User: The target is the hydrogenase maturation nickel metallochaperone HypA from Atribacterota.

Target sequence: MHELRLVREVFEDLLRRGEAEGLQRITRVYLRMGDFTEIDPEVLRYFFTEESRGTILEGAELVIEHSPLRELRLLSFEGE

Starting antibody Fv, numbered sequentially along each chain: VH: EVQLQESGTELVKPGASVKISCKASGYTSPFDKIHWVKQRPEQGLEWIGYIFPGAGFPKYNEKFKVKATLTADQSSSTAYMQLNSLTSEDSAVYFCKRRDLEDYEKEYWGQGTTLTVSS VL: DIELTQSPSSLSASLGGKVTITCKASQDIYELLGWYQHKPGKGPRLLIHYTSNLNPGIPSRFRGSGSGRDYSFSISNLEGGDIATYYCLQNNGLSTFGGGTKLEIK

Co-folded model of the target and the binder:
């Protein structure tokens, strides 16, 4: 499984949902993340920093809680 | 196409330090990890650690945590490994390797740096 | 750290024959295991990534399989160019090389 692909899917879903809500900016994102092999919270945060430039996700704070499952799941997000 | 150029062969005295460089030419992914590997004929290949240049935090094999220090300069596409308090056990060939997190088949190796610690 | 026990440490086989090498991990590595060929004077060469996926340019006589903690690698129709030392490498978080297998062809 390409674990970074899961991260990209969550990122793109966030963009779609934020645009559908009419948000100008997403300020905080709540994620649940299990133990993976190639990705960890440091890689996840770097991905979001790099890919969010010029989008409504730029500068958003990531709040990551641990999961006992091998999953990456969007819980909720906040914006304005 | 990516190519990795390591710094040249080193002959050093026991107790010294050495810093080996690994420079990428060509396009590299911003999500590459830079690994370092030690090769000795009788001990085979040993993984030293990696650095993820984006986050700047290295991870180490416990055996090498005191011996090695990994750093990177993303703007120059260059990774570095410093080896401290050199002994004859540190005489080896050292390879750098870039591994793409988005495509596991994309892996590039340096040519190797031979380090000889003379007594 | 995760340990890899690679077996055997050396092999001798005939041209045209088949060899099998195994790696056992101390814990589940989720199929994040590669197989490398290493010849003197050259850097290691990645043959197989993610347990069973051939890298570009690698002939199909090289094969890998496994899951969980147990992995194997085979070379069929052995050629003189296959004389090398072979290593498994796990990438579950940190990385670990197996002890290596020296292949000789008689």
């Amino acid at each position: 499984m390409h674990e970074l692909r899961l991260v990209r899917e969550v990122f793109e879903d966030l963009l779609r949902r934020g645009e559908a809500e009419g948000l100008q900016r997403i300020t905080r994102v709540y994620l649940r993340m299990g133990d993976f092999t190639e990705i960890d919270p440091e890689v996840l945060r770097y991905f979001f920093t790099e890919e969010s430039r010029g989008t409504i996700l730029e500068g958003a704070e990531l709040v990551i809680e641990h999961s006992p499952l091998r999953e990456l799941r969007l819980l909720s997000f906040e914006g304005e | 196409e990516v190519q990795l150029q390591e710094s040249g062969t080193e002959l050093v005295k026991p107790g010294a330090s050495v810093k080996i460089s690994c420079k990428a030419s060509g396009y590299t992914s911003p999500f590459d990890k830079i690994h370092w590997v030690k090769q000795r004929p009788e001990q085979g290949l040993e993984w030293i650690g990696y650095i993820f240049p984006g986050a700047g935090f290295p991870k180490y094999n416990e055996k090498f945590k005191v011996k090695a220090t990994l750093t990177a300069d993303q703007s120059s596409s260059t990774a570095y490994m410093q080896l401290n308090s050199l002994t004859s056990e540190d005489s080896a060939v050292y390879f750098c390797k870039r591994r793409d997190l988005e495509d596991y088949e994309k892996e590039y190796w340096g040519q190797g740096t031979t380090l000889t610690v003379s007594s | 750290d995760i340990e890899l026990t690679q077996s055997p440490s050396s092999l001798s086989a005939s041209l045209g024959g088949k060899v099998t090498i195994t790696c056992k991990a101390s814990q589940d590595i989720y199929e994040l295991l590669g197989w490398y060929q290493h010849k003197p004077g050259k850097g290691p060469r990645l043959l197989i990534h993610y347990t069973s996926n051939l890298n570009p340019g690698i002939p199909s006589r090289f094969r890998g399989s496994g899951s969980g903690r147990d992995y194997s690698f085979s070379i069929s129709n052995l050629e003189g160019g296959d004389i090398a030392t072979y290593y498994c490498l796990q990438n579950n978080g940190l990385s670990t090389f197996g002890g290596g297998t020296k292949l000789e062809i008689k």

All structures and binding changes here are a computer model's predictions, not measurements.

What does light-chain N91→S do?

Reply: Predicted binding is greatly improved, so this mutation is carried forward. In CDR-L3, asparagine only grazes target T37 and E38, whereas serine packs against T37. The smaller side chain may let that target loop settle differently. Heavy-chain K33 gains a salt bridge to target D40 and heavy-chain H35 a hydrogen bond to E38, although heavy-chain R99 loses its salt bridge to E38.

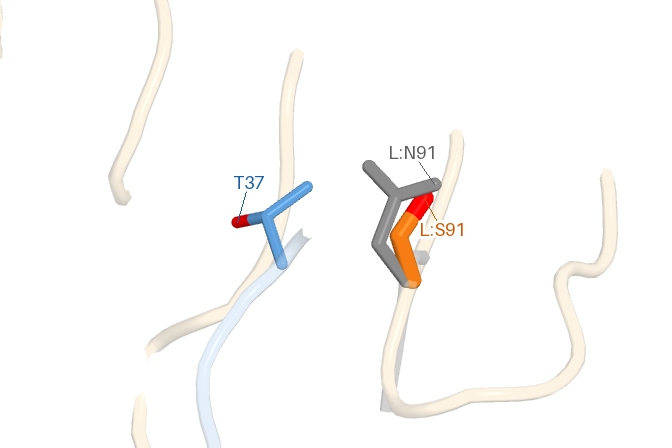
Light-chain N91→S beside target T37, with the old binder laid onto the new pose, the old side chain gray, the new one orange and target residues blue. Throughout, dashed lines are the polar contacts of just the one model drawn; the text goes by what most predictions agree on, which may be fewer bonds.

User: What about heavy-chain P30→I/K33→R together with light-chain S91→Y?

Reply: This candidate ranks far worse than the best design so far. Beforehand, heavy-chain P30 brushes target Y46, its CDR-H1 neighbor K33 bonds to the E38 backbone and pairs with D40, and light-chain S91 rests against T37. Afterward, the model cannot place the antibody reliably. The larger side chains might crowd the target loop, but no single mutation can be blamed.

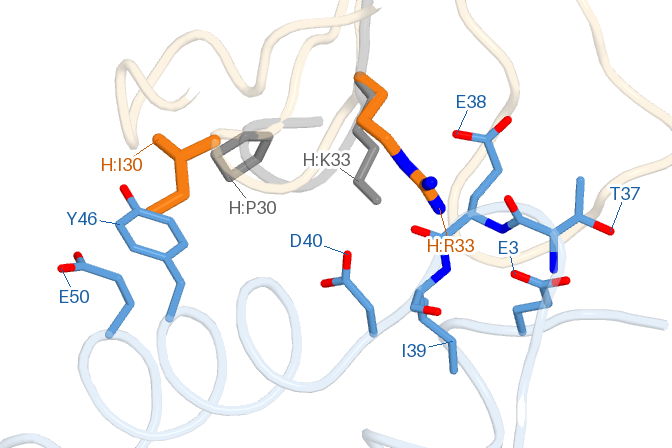
Heavy-chain P30→I/K33→R near target E38, D40 and Y46, with the variant laid onto the earlier design's pose.

User: How does heavy-chain F52→L fare?

Reply: It is expected to be a much weaker binder. The CDR-H2 phenylalanine lies against E42, V43 and Y46 on a target helix, and with leucine no dependable arrangement emerges. Leucine is also hydrophobic, so the loss probably concerns the broad, flat shape of the ring.

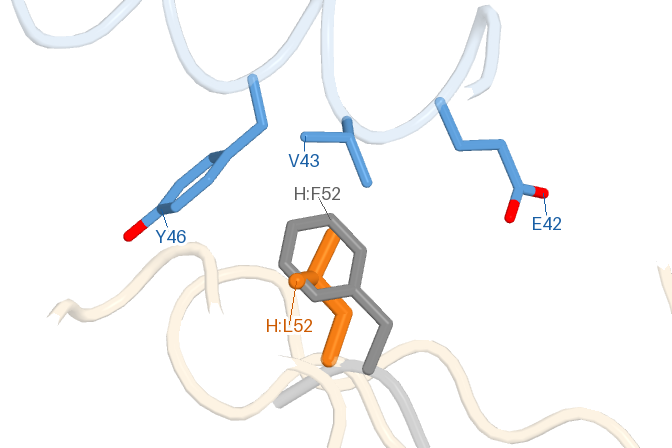
Heavy-chain F52→L with target E42, V43 and Y46.

User: And heavy-chain E105→Q, in CDR-H3?

Reply: That scores far below the best design so far. Glutamate makes only glancing contact with target H2, and glutamine keeps no consistent contact. The mutation removes a negative charge while preserving size, but the contacts do not explain so large a drop.

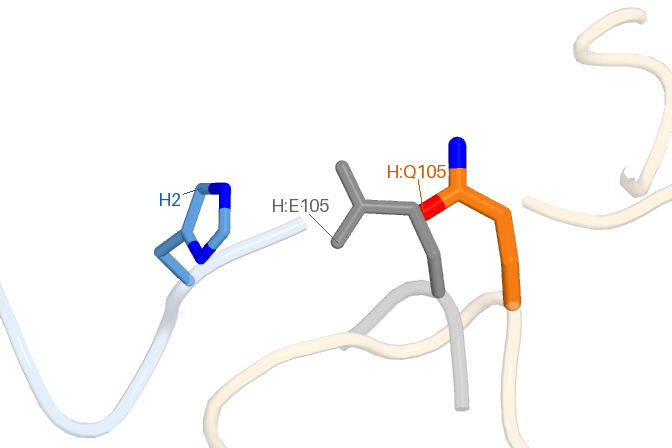
Heavy-chain E105→Q near target H2.

User: What happens with heavy-chain H35→Y?

Reply: It is predicted to destabilize the complex severely. This CDR-H1 histidine packs against target E38 and hydrogen-bonds to it, while the tyrosine variant has no trustworthy placement. Tyrosine can also donate a hydrogen bond, but its longer side chain may not fit the space beside the glutamate.

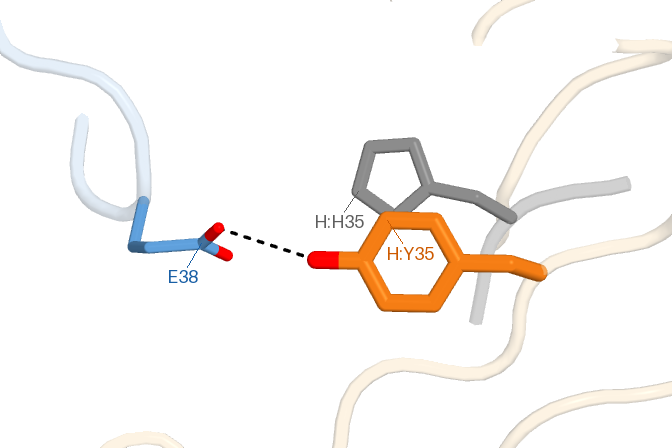
Heavy-chain H35→Y beside target E38.

User: What is the effect of heavy-chain D103→T?

Reply: Predicted binding is reduced. Aspartate and threonine both just skim target H2 from CDR-H3, so the contacts offer no clear cause. Aspartate's charge or its influence on loop shape could matter.

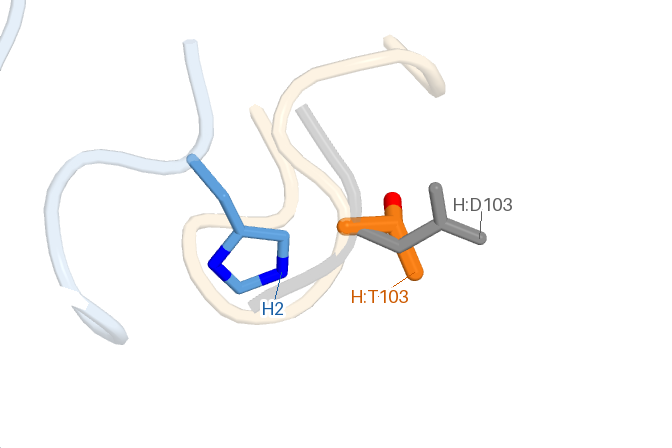
Heavy-chain D103→T near target H2.

User: Suppose heavy-chain R99→H/E102→I is combined with light-chain Y50→Q.

Reply: The combination ranks far worse. In the best design so far, heavy-chain R99 lies against target E38, and heavy-chain E102 packs against L4 and forms a salt bridge with R8. Light-chain Y50, in CDR-L2, hydrogen-bonds to target E3 and touches R70. The variant's position on the target is uncertain. Losing charged groups and an aromatic ring could each contribute, but their effects cannot be separated.

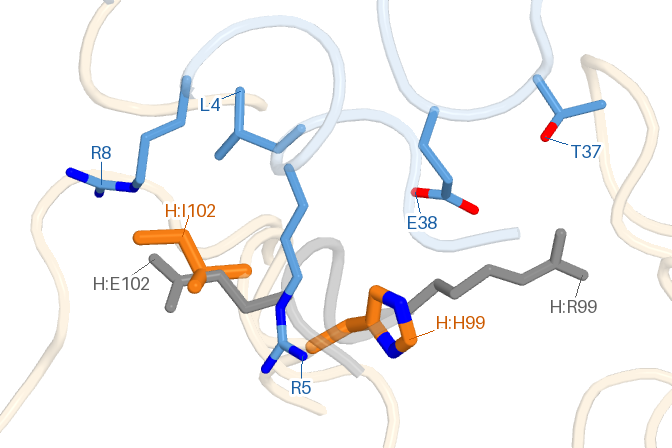
Heavy-chain R99→H/E102→I among target L4, R8 and E38.

User: How about heavy-chain Y104→P?

Reply: A much weaker binder is expected. This CDR-H3 tyrosine packs against target M1, E3 and T37, hydrogen-bonds to T37, and reaches H2 through a backbone hydrogen bond. With proline, the model finds no convincing complex. Proline lacks both the reach and the backbone NH, and it may also distort the loop.

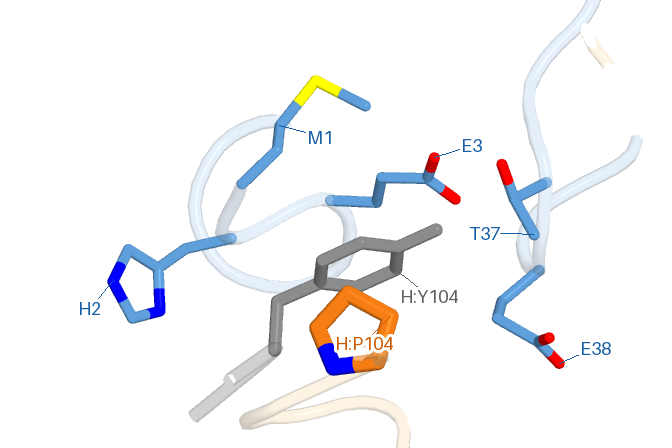
Heavy-chain Y104→P with target M1, H2, E3 and T37.

User: What comes of heavy-chain F31→Y?

Reply: It scores above the best design so far and is kept. In CDR-H1, phenylalanine packs against target L4, Y46 and F47. Tyrosine preserves that packing and also reaches E51, making a hydrogen bond. The likely benefit is that the ring still covers the hydrophobic patch while the hydroxyl finds an acidic partner at its rim.

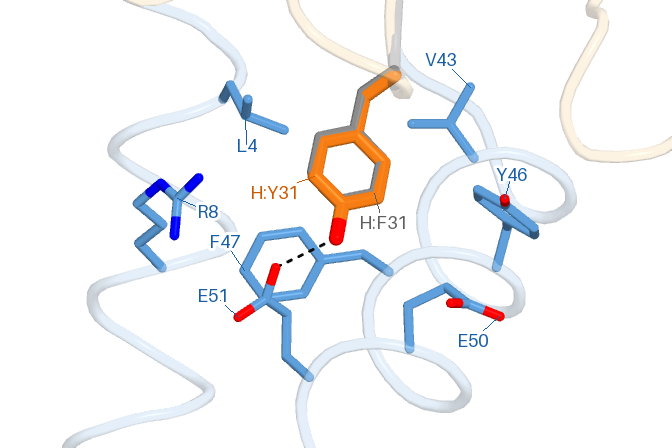
Heavy-chain F31→Y against target L4, Y46, F47 and E51.

User: And heavy-chain L101→S?

Reply: Predicted binding is sharply reduced. The CDR-H3 leucine packs against target L4 and E38, whereas serine offers only a backbone-to-backbone hydrogen bond with L4. Hydrogen bonds also disappear from heavy-chain H35 to target E38, light-chain Y50 to E3, and light-chain N92 to D35. Leucine's nonpolar bulk seems to help seat the surrounding interface.

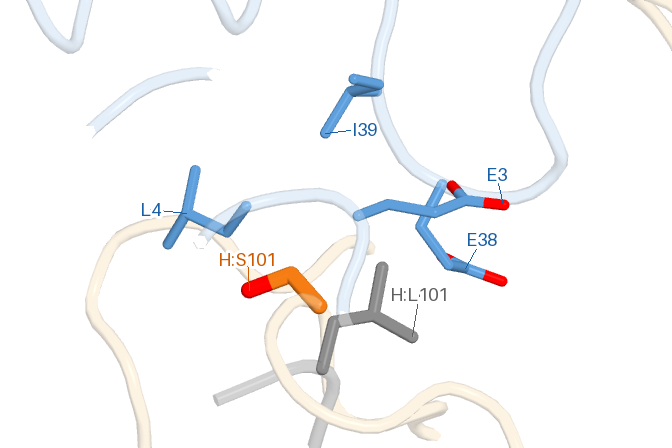
Heavy-chain L101→S near target L4 and E38.

User: Where does light-chain L32→V land?

Reply: It scores below the best design so far. From CDR-L1, leucine contacts target D35 and F36. Valine keeps D35 but trades F36 for T37. Its shorter, branched shape may suit this loop less well, though that does not establish a need for a large side chain.

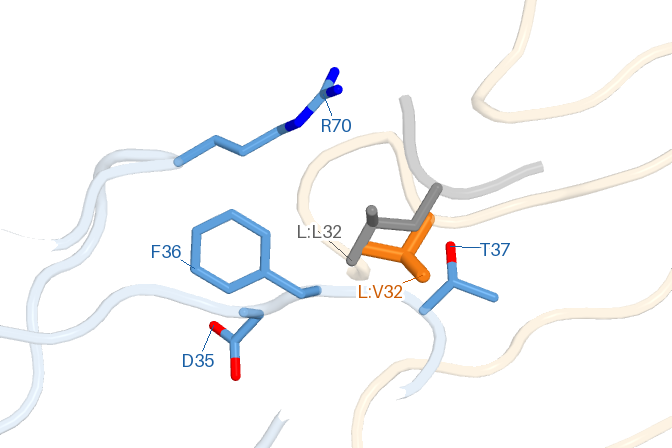
Light-chain L32→V beside target D35, F36 and T37.

User: What about heavy-chain F57→V with light-chain Y30→F/L32→S?

Reply: This candidate is expected to be a stronger binder, and all three mutations are carried forward. In CDR-H2, heavy-chain V57 packs against target E42, which phenylalanine only brushed. In CDR-L1, light-chain F30 meets target T37 and R70, where tyrosine merely grazed P68, and light-chain S32 contacts T37 in place of leucine's D35 and F36.

The antibody also shifts. Heavy-chain K33 switches its salt bridge from target D40 to E38, and heavy-chain R99 pairs with E38 again, while heavy-chain H35 loses its hydrogen bond there. Heavy-chain E102 adds a backbone hydrogen bond to target R5. The new seating may account for the gain, which belongs to the set as a whole.

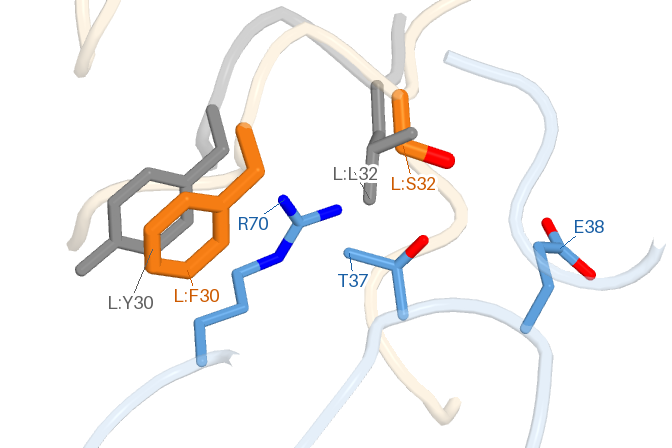
Light-chain Y30→F/L32→S near target T37, E38 and R70, with the old binder laid onto the new pose.

User: How does heavy-chain F52→Y compare?

Reply: It ranks worse than the best design so far. Both rings pack against target V43 and Y46, so the contacts leave the difference unexplained. The hydroxyl gains no hydrogen bond to the target and may be costly to bury. Taken with the leucine result, this suggests a preference for a nonpolar aromatic ring.

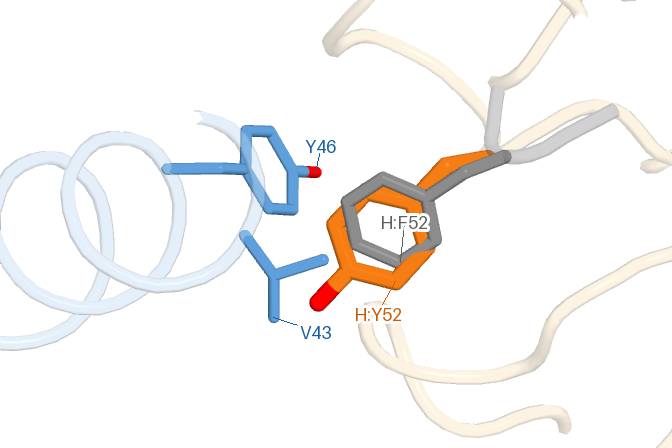
Heavy-chain F52→Y against target V43 and Y46.

User: What does heavy-chain K33→L do?

Reply: It is predicted to destabilize the complex. Lysine engages target E38 through a salt bridge and a hydrogen bond to its backbone, neither of which a leucine side chain can make. Leucine has no lasting target contact, and packing by heavy-chain Y104 on E38 and light-chain F30 on T37 also goes. Lysine's charged tip probably helps anchor this acidic loop.

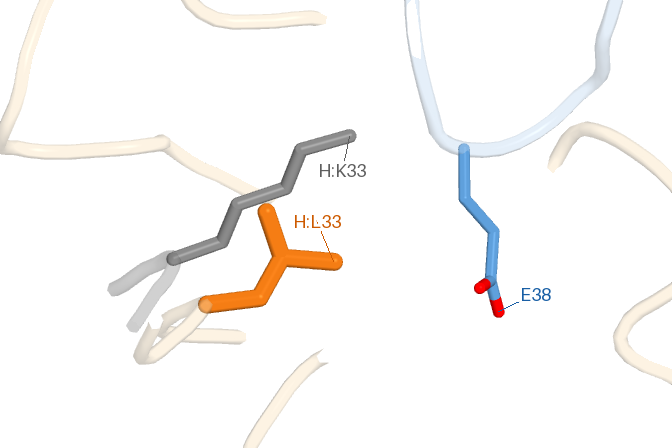
Heavy-chain K33→L near target E38.

User: And heavy-chain D103→Q?

Reply: That candidate scores far below the best design so far. Aspartate lightly touches target H2 and R5, while glutamine holds no stable contact. Heavy-chain K33 moves its salt bridge from target E38 to D40, and heavy-chain E102 loses its backbone bond to R5. A new hydrogen bond from heavy-chain Y50 to D40 does not appear to compensate. Since threonine also ranks worse, aspartate may support the loop's shape or provide useful charge.

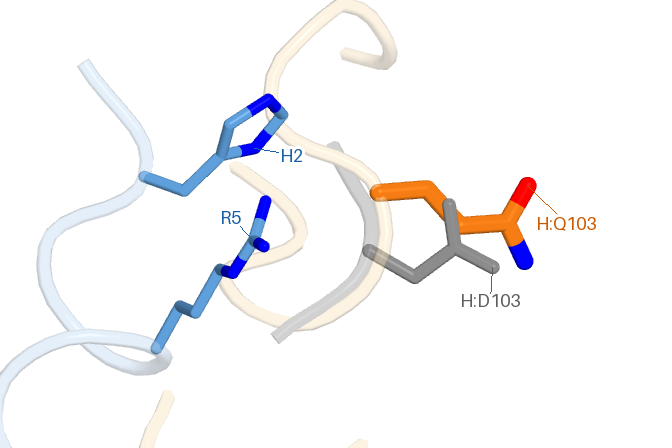
Heavy-chain D103→Q near target H2 and R5.

User: What is the result of light-chain G93→A?

Reply: Predicted binding is essentially unchanged, and glycine stays. Either residue makes a backbone-to-backbone hydrogen bond from CDR-L3 to target T37. That bond needs no particular side chain, and the added methyl group seems to be tolerated.

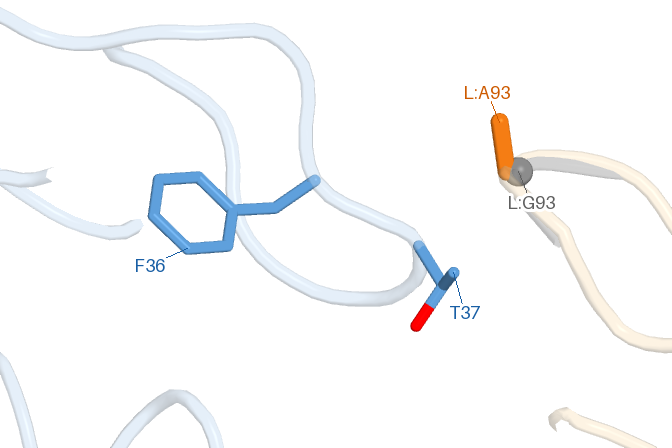
Light-chain G93→A beside target F36 and T37.

User: How does heavy-chain Y104→R do?

Reply: It ranks about level with the best design so far, which keeps its tyrosine. That ring now packs against target H2 and E38. Arginine makes no persistent contact, and heavy-chain K33 loses its salt bridge to E38. The contacts do not explain why these losses carry no apparent cost.

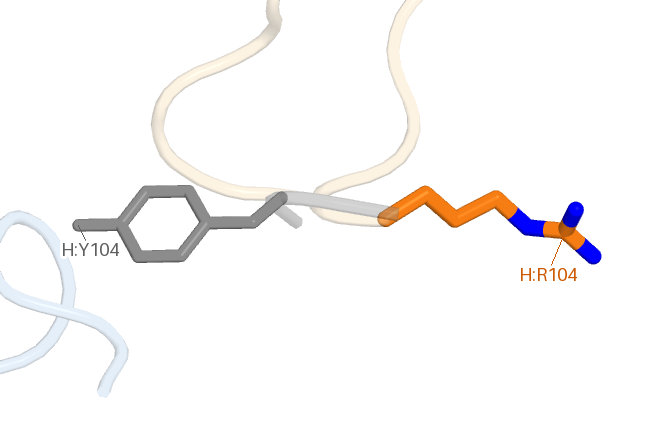
Heavy-chain Y104→R, with the old binder laid onto the new pose and no target residue close enough to be drawn.

User: And heavy-chain Y104→S?

Reply: It is expected to be a weaker binder. Serine gives up tyrosine's packing against target H2 and E38. Heavy-chain K33 and R99 lose their salt bridges to E38, though K33 picks up D40 and light-chain Y50 bonds to target R70. With arginine tolerated and both proline and serine disfavored, a large side chain may matter here more than aromaticity.

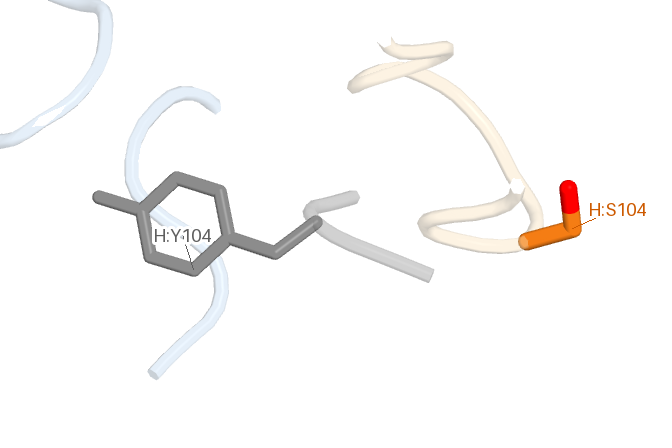
Heavy-chain Y104→S, with the old binder laid onto the new pose and no target residue near enough to show.

User: Which design is best overall?

Reply: The one carrying heavy-chain F31→Y/F57→V and light-chain Y30→F/L32→S/N91→S. It ranks far better than the starting antibody, with moderate confidence in its predicted interface.

Final sequence: VH: EVQLQESGTELVKPGASVKISCKASGYTSPYDKIHWVKQRPEQGLEWIGYIFPGAGVPKYNEKFKVKATLTADQSSSTAYMQLNSLTSEDSAVYFCKRRDLEDYEKEYWGQGTTLTVSS VL: DIELTQSPSSLSASLGGKVTITCKASQDIFESLGWYQHKPGKGPRLLIHYTSNLNPGIPSRFRGSGSGRDYSFSISNLEGGDIATYYCLQSNGLSTFGGGTKLEIK

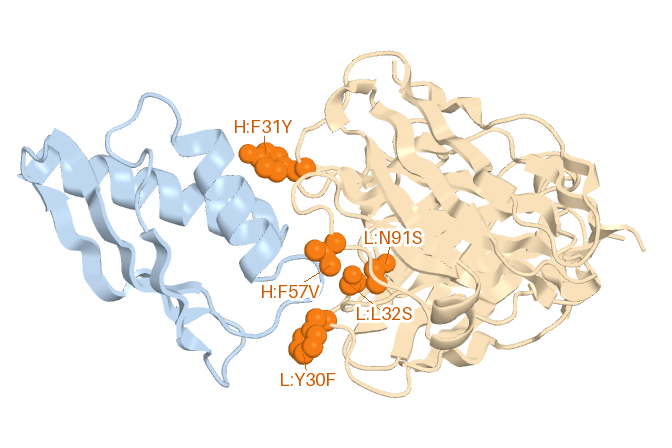
The whole final complex, with the target pale blue, the binder pale orange and side chains that differ from the start shown as orange spheres.

User: What does this target want from a binder?

Reply: The predictions favor nonpolar packing over target L4, V43, Y46 and F47. Heavy-chain Y31 supplies a ring plus a hydroxyl for target E51, heavy-chain F52 an unsubstituted ring, and heavy-chain L101 aliphatic bulk.

At the target loop around T37 and E38, they favor positive charge from heavy-chain K33, joined by R99, and a small serine at light-chain 91. Light-chain 93 contributes its backbone and accepts glycine or alanine. Light-chain F30 and S32 and heavy-chain V57 are supported only as a group. Near the target's N-terminus, heavy-chain E102 complements R8, although it is never changed alone, and heavy-chain 104 appears to need a large residue.

The predictions argue against neutralizing heavy-chain K33, D103 or E105, even though the last two hardly meet the target. They also disfavor tyrosine at heavy-chain 35, leucine or tyrosine at heavy-chain 52, serine at heavy-chain 101, and proline or serine at heavy-chain 104.